Designing a nanobody against an aspartyl protease

Target aspartyl protease sequence: MATFEWGNVNIRGEVKIELGINDLLSFDVDGIPYSITLDTGTYVTVRELHTSEFVEALSQKVIAQQIPIDVLLGGSLDDQGKVNYIVFNHKNPNGKITNFRGTMKSLIFK

Starting nanobody (VHH) sequence: QVQLQESGGGLVQPGGSLRLSCAASGFTFSSYFMSWVRQAPGEGREWVSSIFRSGSIIYYADSVKGRFTIARDNVKNTLYLLMDSLKSDDTAVYYCARTDMKTKKVSWGQGTQVTVSS

Predicted structure:
Amino acid sequence: MATFEWGNVNIRGEVKIELGINDLLSFDVDGIPYSITLDTGTYVTVRELHTSEFVEALSQKVIAQQIPIDVLLGGSLDDQGKVNYIVFNHKNPNGKITNFRGTMKSLIFK
Amino acid sequence: QVQLQESGGGLVQPGGSLRLSCAASGFTFSSYFMSWVRQAPGEGREWVSSIFRSGSIIYYADSVKGRFTIARDNVKNTLYLLMDSLKSDDTAVYYCARTDMKTKKVSWGQGTQVTVSS
Repeated sequence: MATFEWGNVNIRGEVKIELGINDLLSFDVDGIPYSITLDTGTYVTVRELHTSEFVEALSQKVIAQQIPIDVLLGGSLDDQGKVNYIVFNHKNPNGKITNFRGTMKSLIFK
Repeated sequence: QVQLQESGGGLVQPGGSLRLSCAASGFTFSSYFMSWVRQAPGEGREWVSSIFRSGSIIYYADSVKGRFTIARDNVKNTLYLLMDSLKSDDTAVYYCARTDMKTKKVSWGQGTQVTVSS
């Protein structure tokens, strides 16, 4: 079955990325290490319309490196919670995503 | 000036299909996330679906998954909602929505009425 790795930092609103400070996310997919970086900028998530520049930017970097995962926008749309999280999903049902690290990690995981 | 004009609504029997269109002008359509939102009589607005700028990332509300398809044509500056297997609960005014992520403002069309009635 697909493996979902949920972030637990609320990304609703603005996430600010600055080159060399919080722009690097690394992780292992099936034991293979990958790293992605985002450009300096402000990445906006609008929960009510289920849209996110942060998810889009991460997803585009994943696609560019042909990493076999999806980057998804998680979070309930009802009034409970009022939060959004990054979700990572392995495209292969038995695959594993582990060992999140890098300067961007704290923007996604506590 | 941002303009969003929805069309394609109408009266349809349960199980029927409709294709909604939203013609966009006054802005660079391909640079914006686009959404469909609906409002049933006496209810608040309910998010239906969103499509990201390139069209590669798409989300649906659970209530419409597998029945509705969102699409965009960045050449014709048009947003679509293909609705299949319509139910009475789908009766609503359907709005095209543009979110300006920099200003966080949402622009709305005037809406198109969809009525599903036996």

Numbering is sequential along each chain, not by an antibody scheme. The target site combines strand residues (E14, V44 to V46, H50 to S52, V71 to L73), helical residues (E53, V55, E56, S59) and loop residues such as L49. The binder's CDR1 and CDR2 cover the target from L49 to E56, its framework W47 meets target L49 and H50, and its CDR3 reaches target V44, V46 and E14. All structures and binding effects here are computed predictions, not measurements.

Every mutation is in the binder. Each variant is made from, and compared with, the parent sequence, meaning the best design so far.

1. What does F33Y/R53N/Y59L/K104H do? F33 lies against target T51 to E53 and E56, R53 forms salt bridges with target E53 and E56, Y59 contacts target H50 and L73, and K104 pairs with target E14. Result: The variant ranks far worse, with no reliable binding pose. Losing charge pairs may contribute, but no single mutation can be blamed.

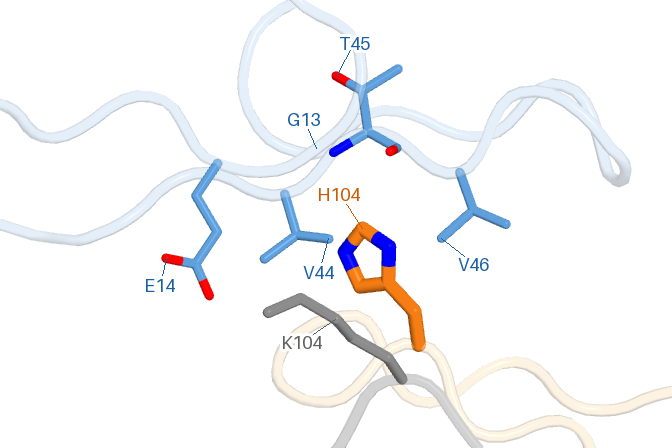
K104H laid onto the parent's pose near target E14, V44 and V46, with the old side chain gray, the new one orange and target residues blue. The close-ups each come from a single predicted structure, whose polar contacts are dashed; the text counts only contacts that most of the models share.

2. How does Y59F fare? This CDR2 tyrosine rests on target H50 and hydrogen-bonds to the backbone of target L73. Result: It ranks about level with the parent. F59 loses the hydrogen bond but contacts target H50, V55 and L72, so nonpolar packing may make up for the hydroxyl.

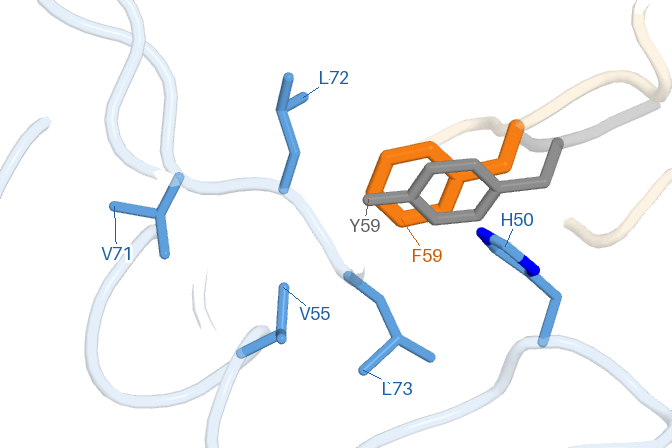
Y59F beside target H50, V55, L72 and L73.

3. What happens with I57T, where the CDR2 isoleucine leans on target E56? Result: The variant scores below the parent. T57 has no lasting contact with the target, probably because the smaller, more polar side chain offers less packing surface.

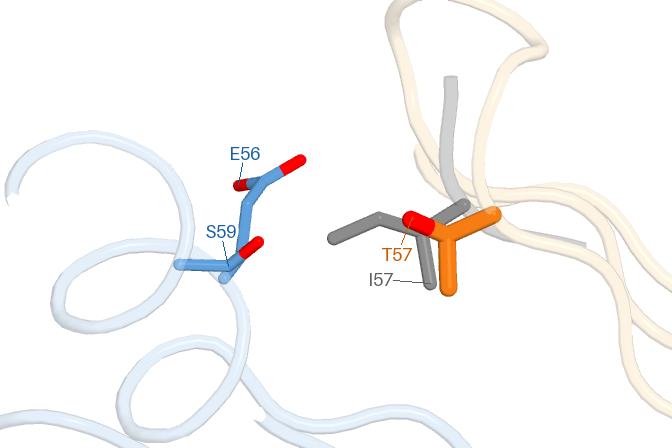
I57T near target E56 and S59.

4. What about Y59K, which replaces the ring touching target H50 and L73 with a flexible, charged chain? Result: It ranks far lower, and no dependable pose emerges. Since phenylalanine is tolerated, this largely nonpolar patch seems to prefer a ring to a charge.

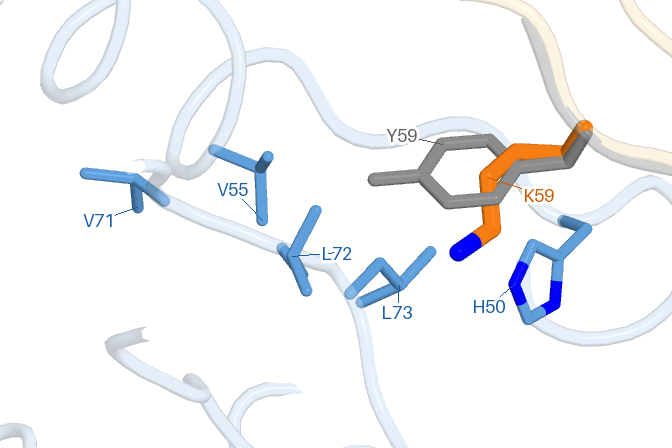
Y59K laid onto the parent's pose near target H50, V55, L72 and L73.

5. How does K104Y compare? The CDR3 lysine touches target V44 and forms a salt bridge with target E14. Result: The ranking is essentially unchanged. Y104 keeps only the contact with target V44, and binder M101 loses target T51. The salt bridge appears dispensable here.

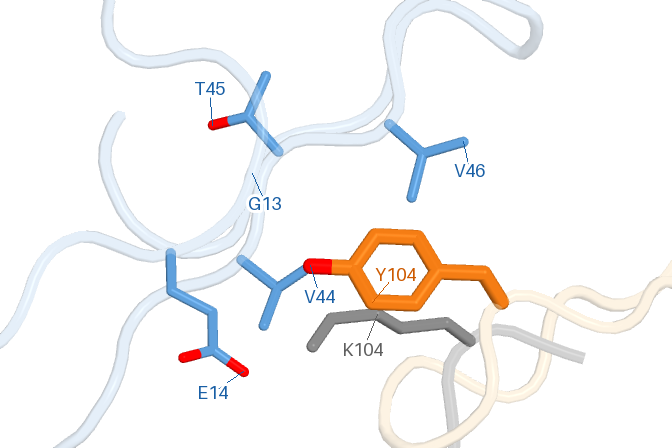
K104Y near target E14, V44 and V46.

6. What does I57L do, moving the branch point of the side chain that meets target E56? Result: It ranks better and becomes the parent sequence. L57 brushes target V55, E56, S59 and V71. Leucine's shape may suit this surface, though such light contacts do not fully explain the gain.

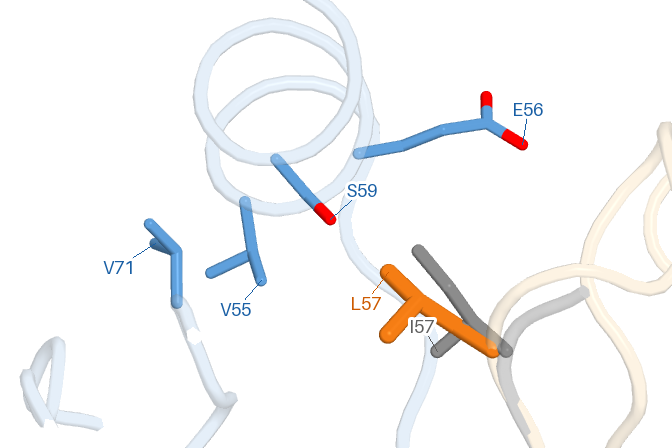
I57L beside target V55, E56, S59 and V71.

7. What follows from F52W/S54G/L57F/Y59F, all in CDR2? F52 sits against target T51, S52 and E56, S54 and L57 graze the target helix, and Y59 contacts target H50 and L73. Result: The variant scores far below the parent and cannot be placed reliably. Larger rings at 52 and 57 may crowd the interface, and glycine may loosen the loop.

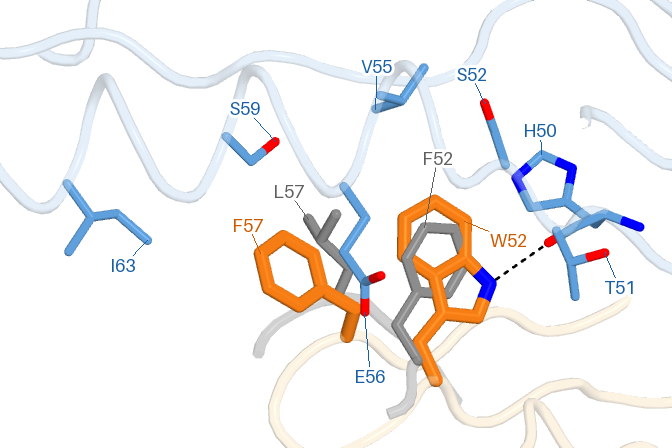
F52W and L57F near target T51, S52, V55, E56 and S59.

8. How does F52Y fare, adding a hydroxyl to the ring on target T51, S52 and E56? Result: It ranks higher and is carried forward. Y52 keeps that packing and hydrogen-bonds to the backbone of target H50 and S52, which may account for the gain in this background.

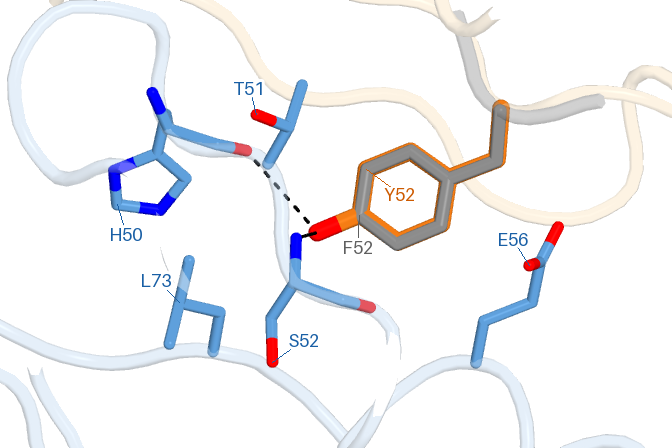
F52Y beside target H50, T51, S52 and E56.

9. What about S50G/L57V/Y59A/K104A? S50 and Y59 hydrogen-bond to the target backbone at L49 and L73 respectively, L57 skims the target helix, and K104 now only grazes target V44. Result: This variant ranks far worse, without a trustworthy pose. Every side chain shrinks, which probably removes too much interface at once.

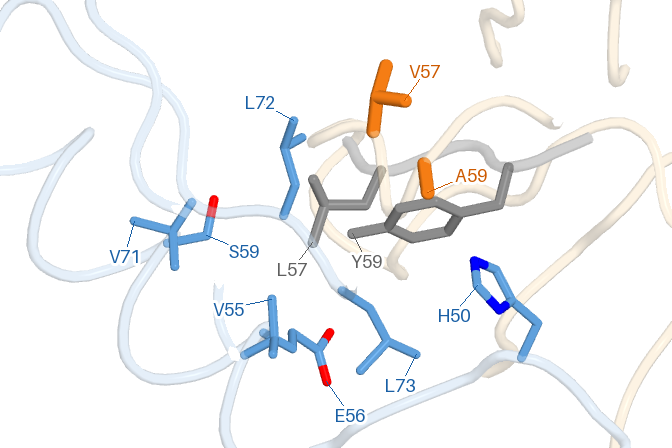
Y59A and L57V near target H50, V55, E56 and L73.

10. What does T99V/K104R do in CDR3? T99 rests on target L49, while K104 lightly touches target V44. Result: It scores above the parent, and both mutations are kept. V99 still meets target L49, and R104 brushes target G13, E14, V44 and V46. Valine may be a better nonpolar partner for leucine, but the two effects cannot be separated.

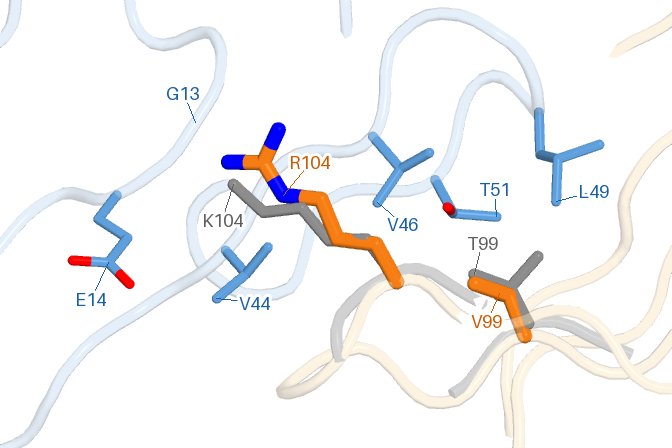
T99V and K104R near target E14, V44, V46 and L49.

11. How does L57I/M101F compare? L57 lightly spans the target helix, V71 and L72, and M101 in CDR3 lies against target V44, V46, T51 and E53. Result: It ranks far lower. I57 contacts target E56 and F101 keeps methionine's partners, but binder Y52 loses its packing against target S52, as does binder Y59 against target L73. The rigid ring may shift the binder, although reversing the earlier gain at 57 could also contribute.

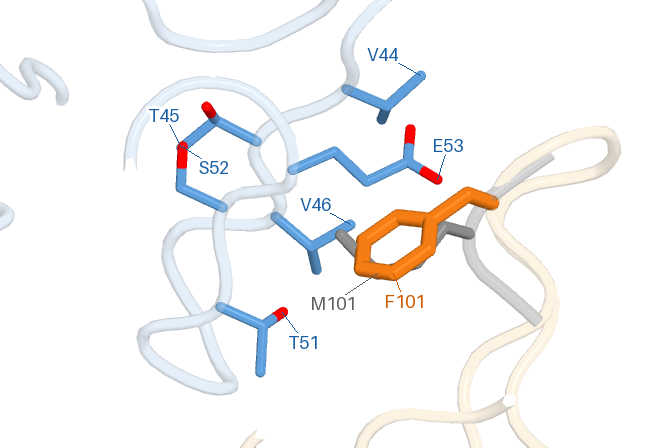
M101F beside target V44, V46, T51 and E53.

12. What happens with Y52R/M101S? Y52 contacts target H50 to S52 and E56, and M101 covers the patch around target V44 and V46. Result: The variant scores far below the parent, and its pose is uncertain. Giving up both an aromatic ring and a long nonpolar chain is a likely cause.

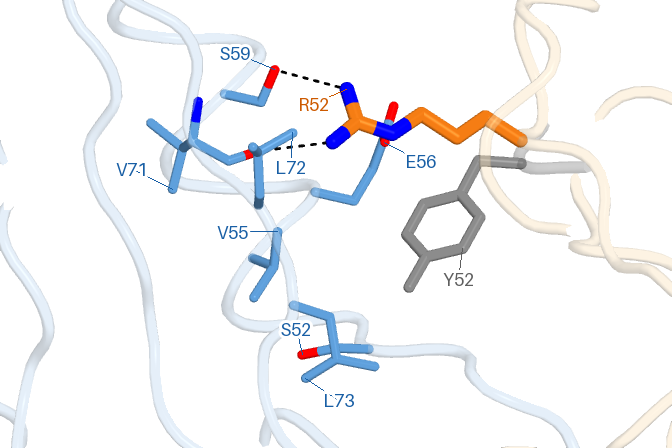
Y52R near target S52, V55, E56 and L73.

13. What does S54H do, at a CDR2 serine that just reaches target E56? Result: It ranks about the same and is not kept. H54 hydrogen-bonds to target Q60, but a bond at the rim may gain little over bonding to water.

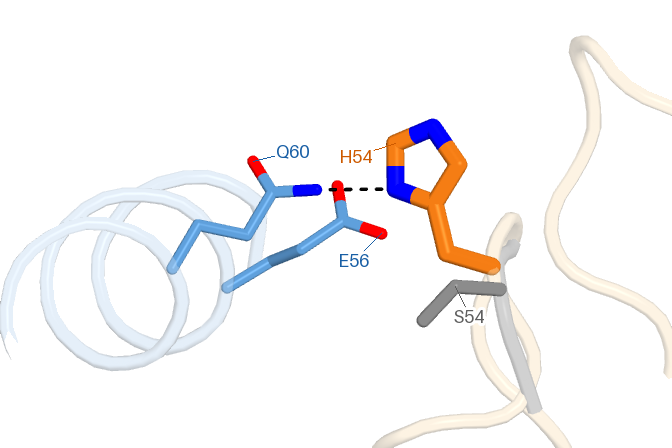
S54H near target E56 and Q60.

14. How does F33Y/L57I fare? F33 in CDR1 covers target T51 to E53 and E56, while L57 skims the target helix, V71 and L72. Result: It ranks worse. Y33 keeps its packing and hydrogen-bonds to target E56, which I57 also touches. Binder R104 gains a salt bridge to target E14, while binder R53 loses its bridge to target E53. Either that loss or the return to isoleucine could be responsible.

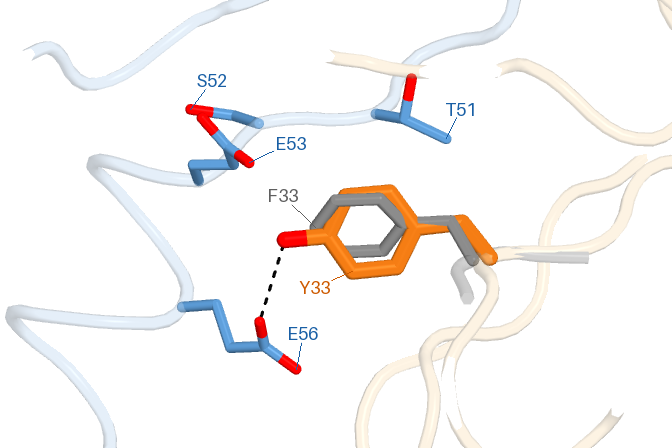
F33Y beside target T51, S52, E53 and E56.

15. What about F33D/Y52F/I58K/M101S? F33, Y52 and M101 cluster around target T51, whereas I58 has no regular target partner. Result: The variant ranks far worse, with no credible pose. Lost packing and a negative charge near target E53 and E56 are plausible reasons.

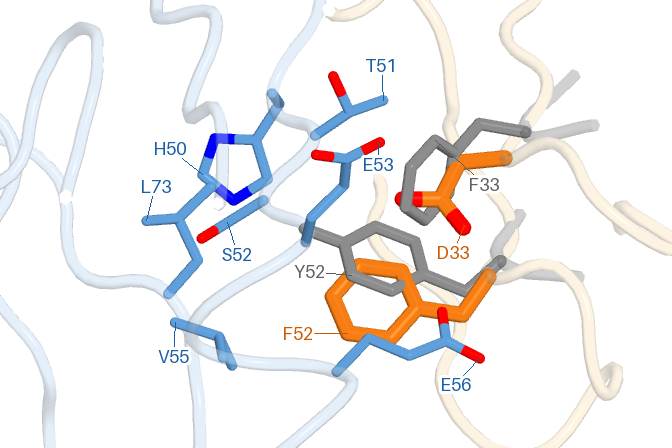
Y52F and F33D near target T51, S52, E53 and E56.

16. What does Y52F do alone, removing the hydroxyl from a residue that bonds to the backbone of target H50 and S52? Result: It scores about level with the parent, which keeps Y52. F52 loses those bonds but still lies against target T51, S52 and E56. Given variant 8, the hydroxyl's benefit seems to depend on the surrounding sequence.

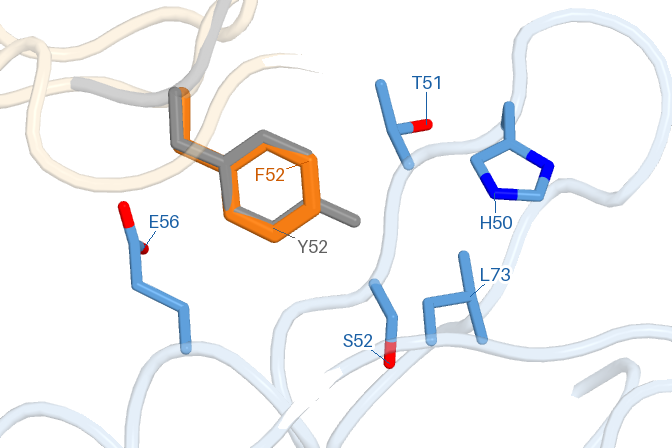
Y52F beside target H50, T51, S52 and E56.

17. How does S56T/I58K/Y59F/V106I compare? S56 and I58 make no persistent target contact, Y59 meets target H50 and L73, and V106 in CDR3 grazes target L49. Result: It ranks better and becomes the parent sequence. F59 contacts target H50, L72 and L73, I106 settles against target L49, and binder R104 gains a salt bridge to target E14. T56 and K58 remain without steady partners. Fuller nonpolar packing may help, but no mutation earns the credit alone.

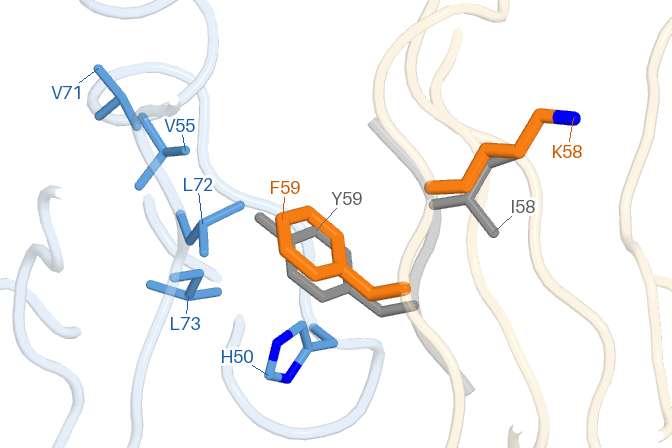
Y59F and I58K, shown with target H50, V55, L72 and L73.

18. What follows from K105E, reversing the charge of a CDR3 residue with no stable target contact? Result: The ranking hardly moves, and the parent stays. E105 also has no steady partner, which probably explains the indifference.

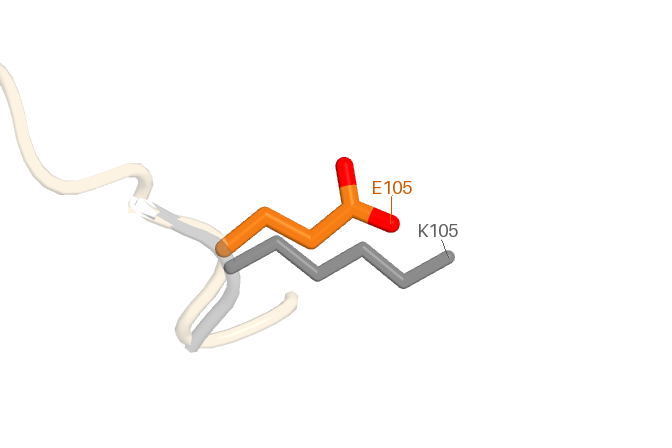
K105E, with no target residue close enough to be drawn.

19. What does Y52D do, replacing the ring that contacts target H50 to S52 and E56? Result: It scores far below the parent and yields no reliable pose. Aspartate probably cannot replace the ring's packing and may be repelled by target E56.

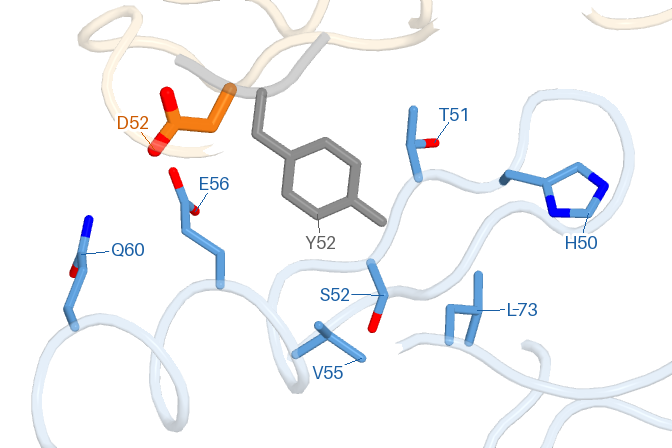
Y52D near target H50, T51, S52 and E56.

The best design is variant 17, which carries F52Y/S56T/I57L/I58K/Y59F/T99V/K104R/V106I relative to the start. It ranks far better than the starting nanobody, and its interface is predicted with confidence.

Final sequence: QVQLQESGGGLVQPGGSLRLSCAASGFTFSSYFMSWVRQAPGEGREWVSSIYRSGTLKFYADSVKGRFTIARDNVKNTLYLLMDSLKSDDTAVYYCARVDMKTRKISWGQGTQVTVSS

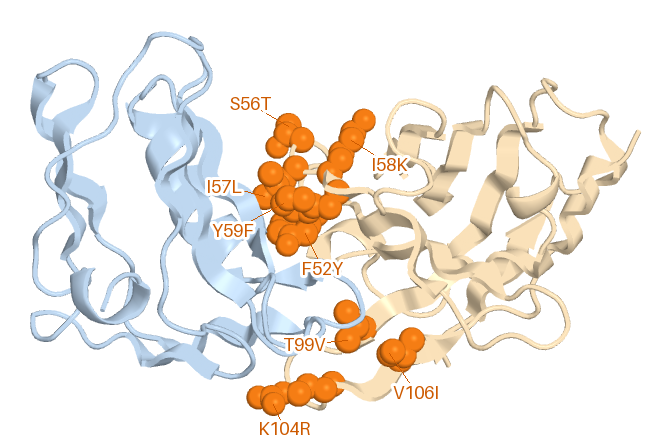
The whole final complex, with the target pale blue, the binder pale orange and side chains that differ from the start as orange spheres.

For this target, the predictions favor aromatic rings at binder positions 33 and 52, over target T51, S52 and E56. Tyrosine or phenylalanine serves at 52, with tyrosine ahead in one background. Either ring also suits binder position 59, against target H50 and L73, and leucine is preferred to isoleucine or threonine at binder position 57.

In the best model, binder V99 and I106 give target L49 nonpolar neighbors, while binder W47 and S50 hydrogen-bond to its backbone. The flexible binder M101 covers target V44 and V46, and binder R53 pairs with target E53 and E56, though neither position is tested alone. Binder R104 pairs with target E14, but that position appears more tolerant, as do binder positions 54 and 105.

The predictions argue against aspartate at binder position 52 and lysine at 59. They also disfavor, with less certainty about the cause, combinations that replace binder F33 or M101, enlarge neighboring CDR2 side chains, or shrink several contact residues together.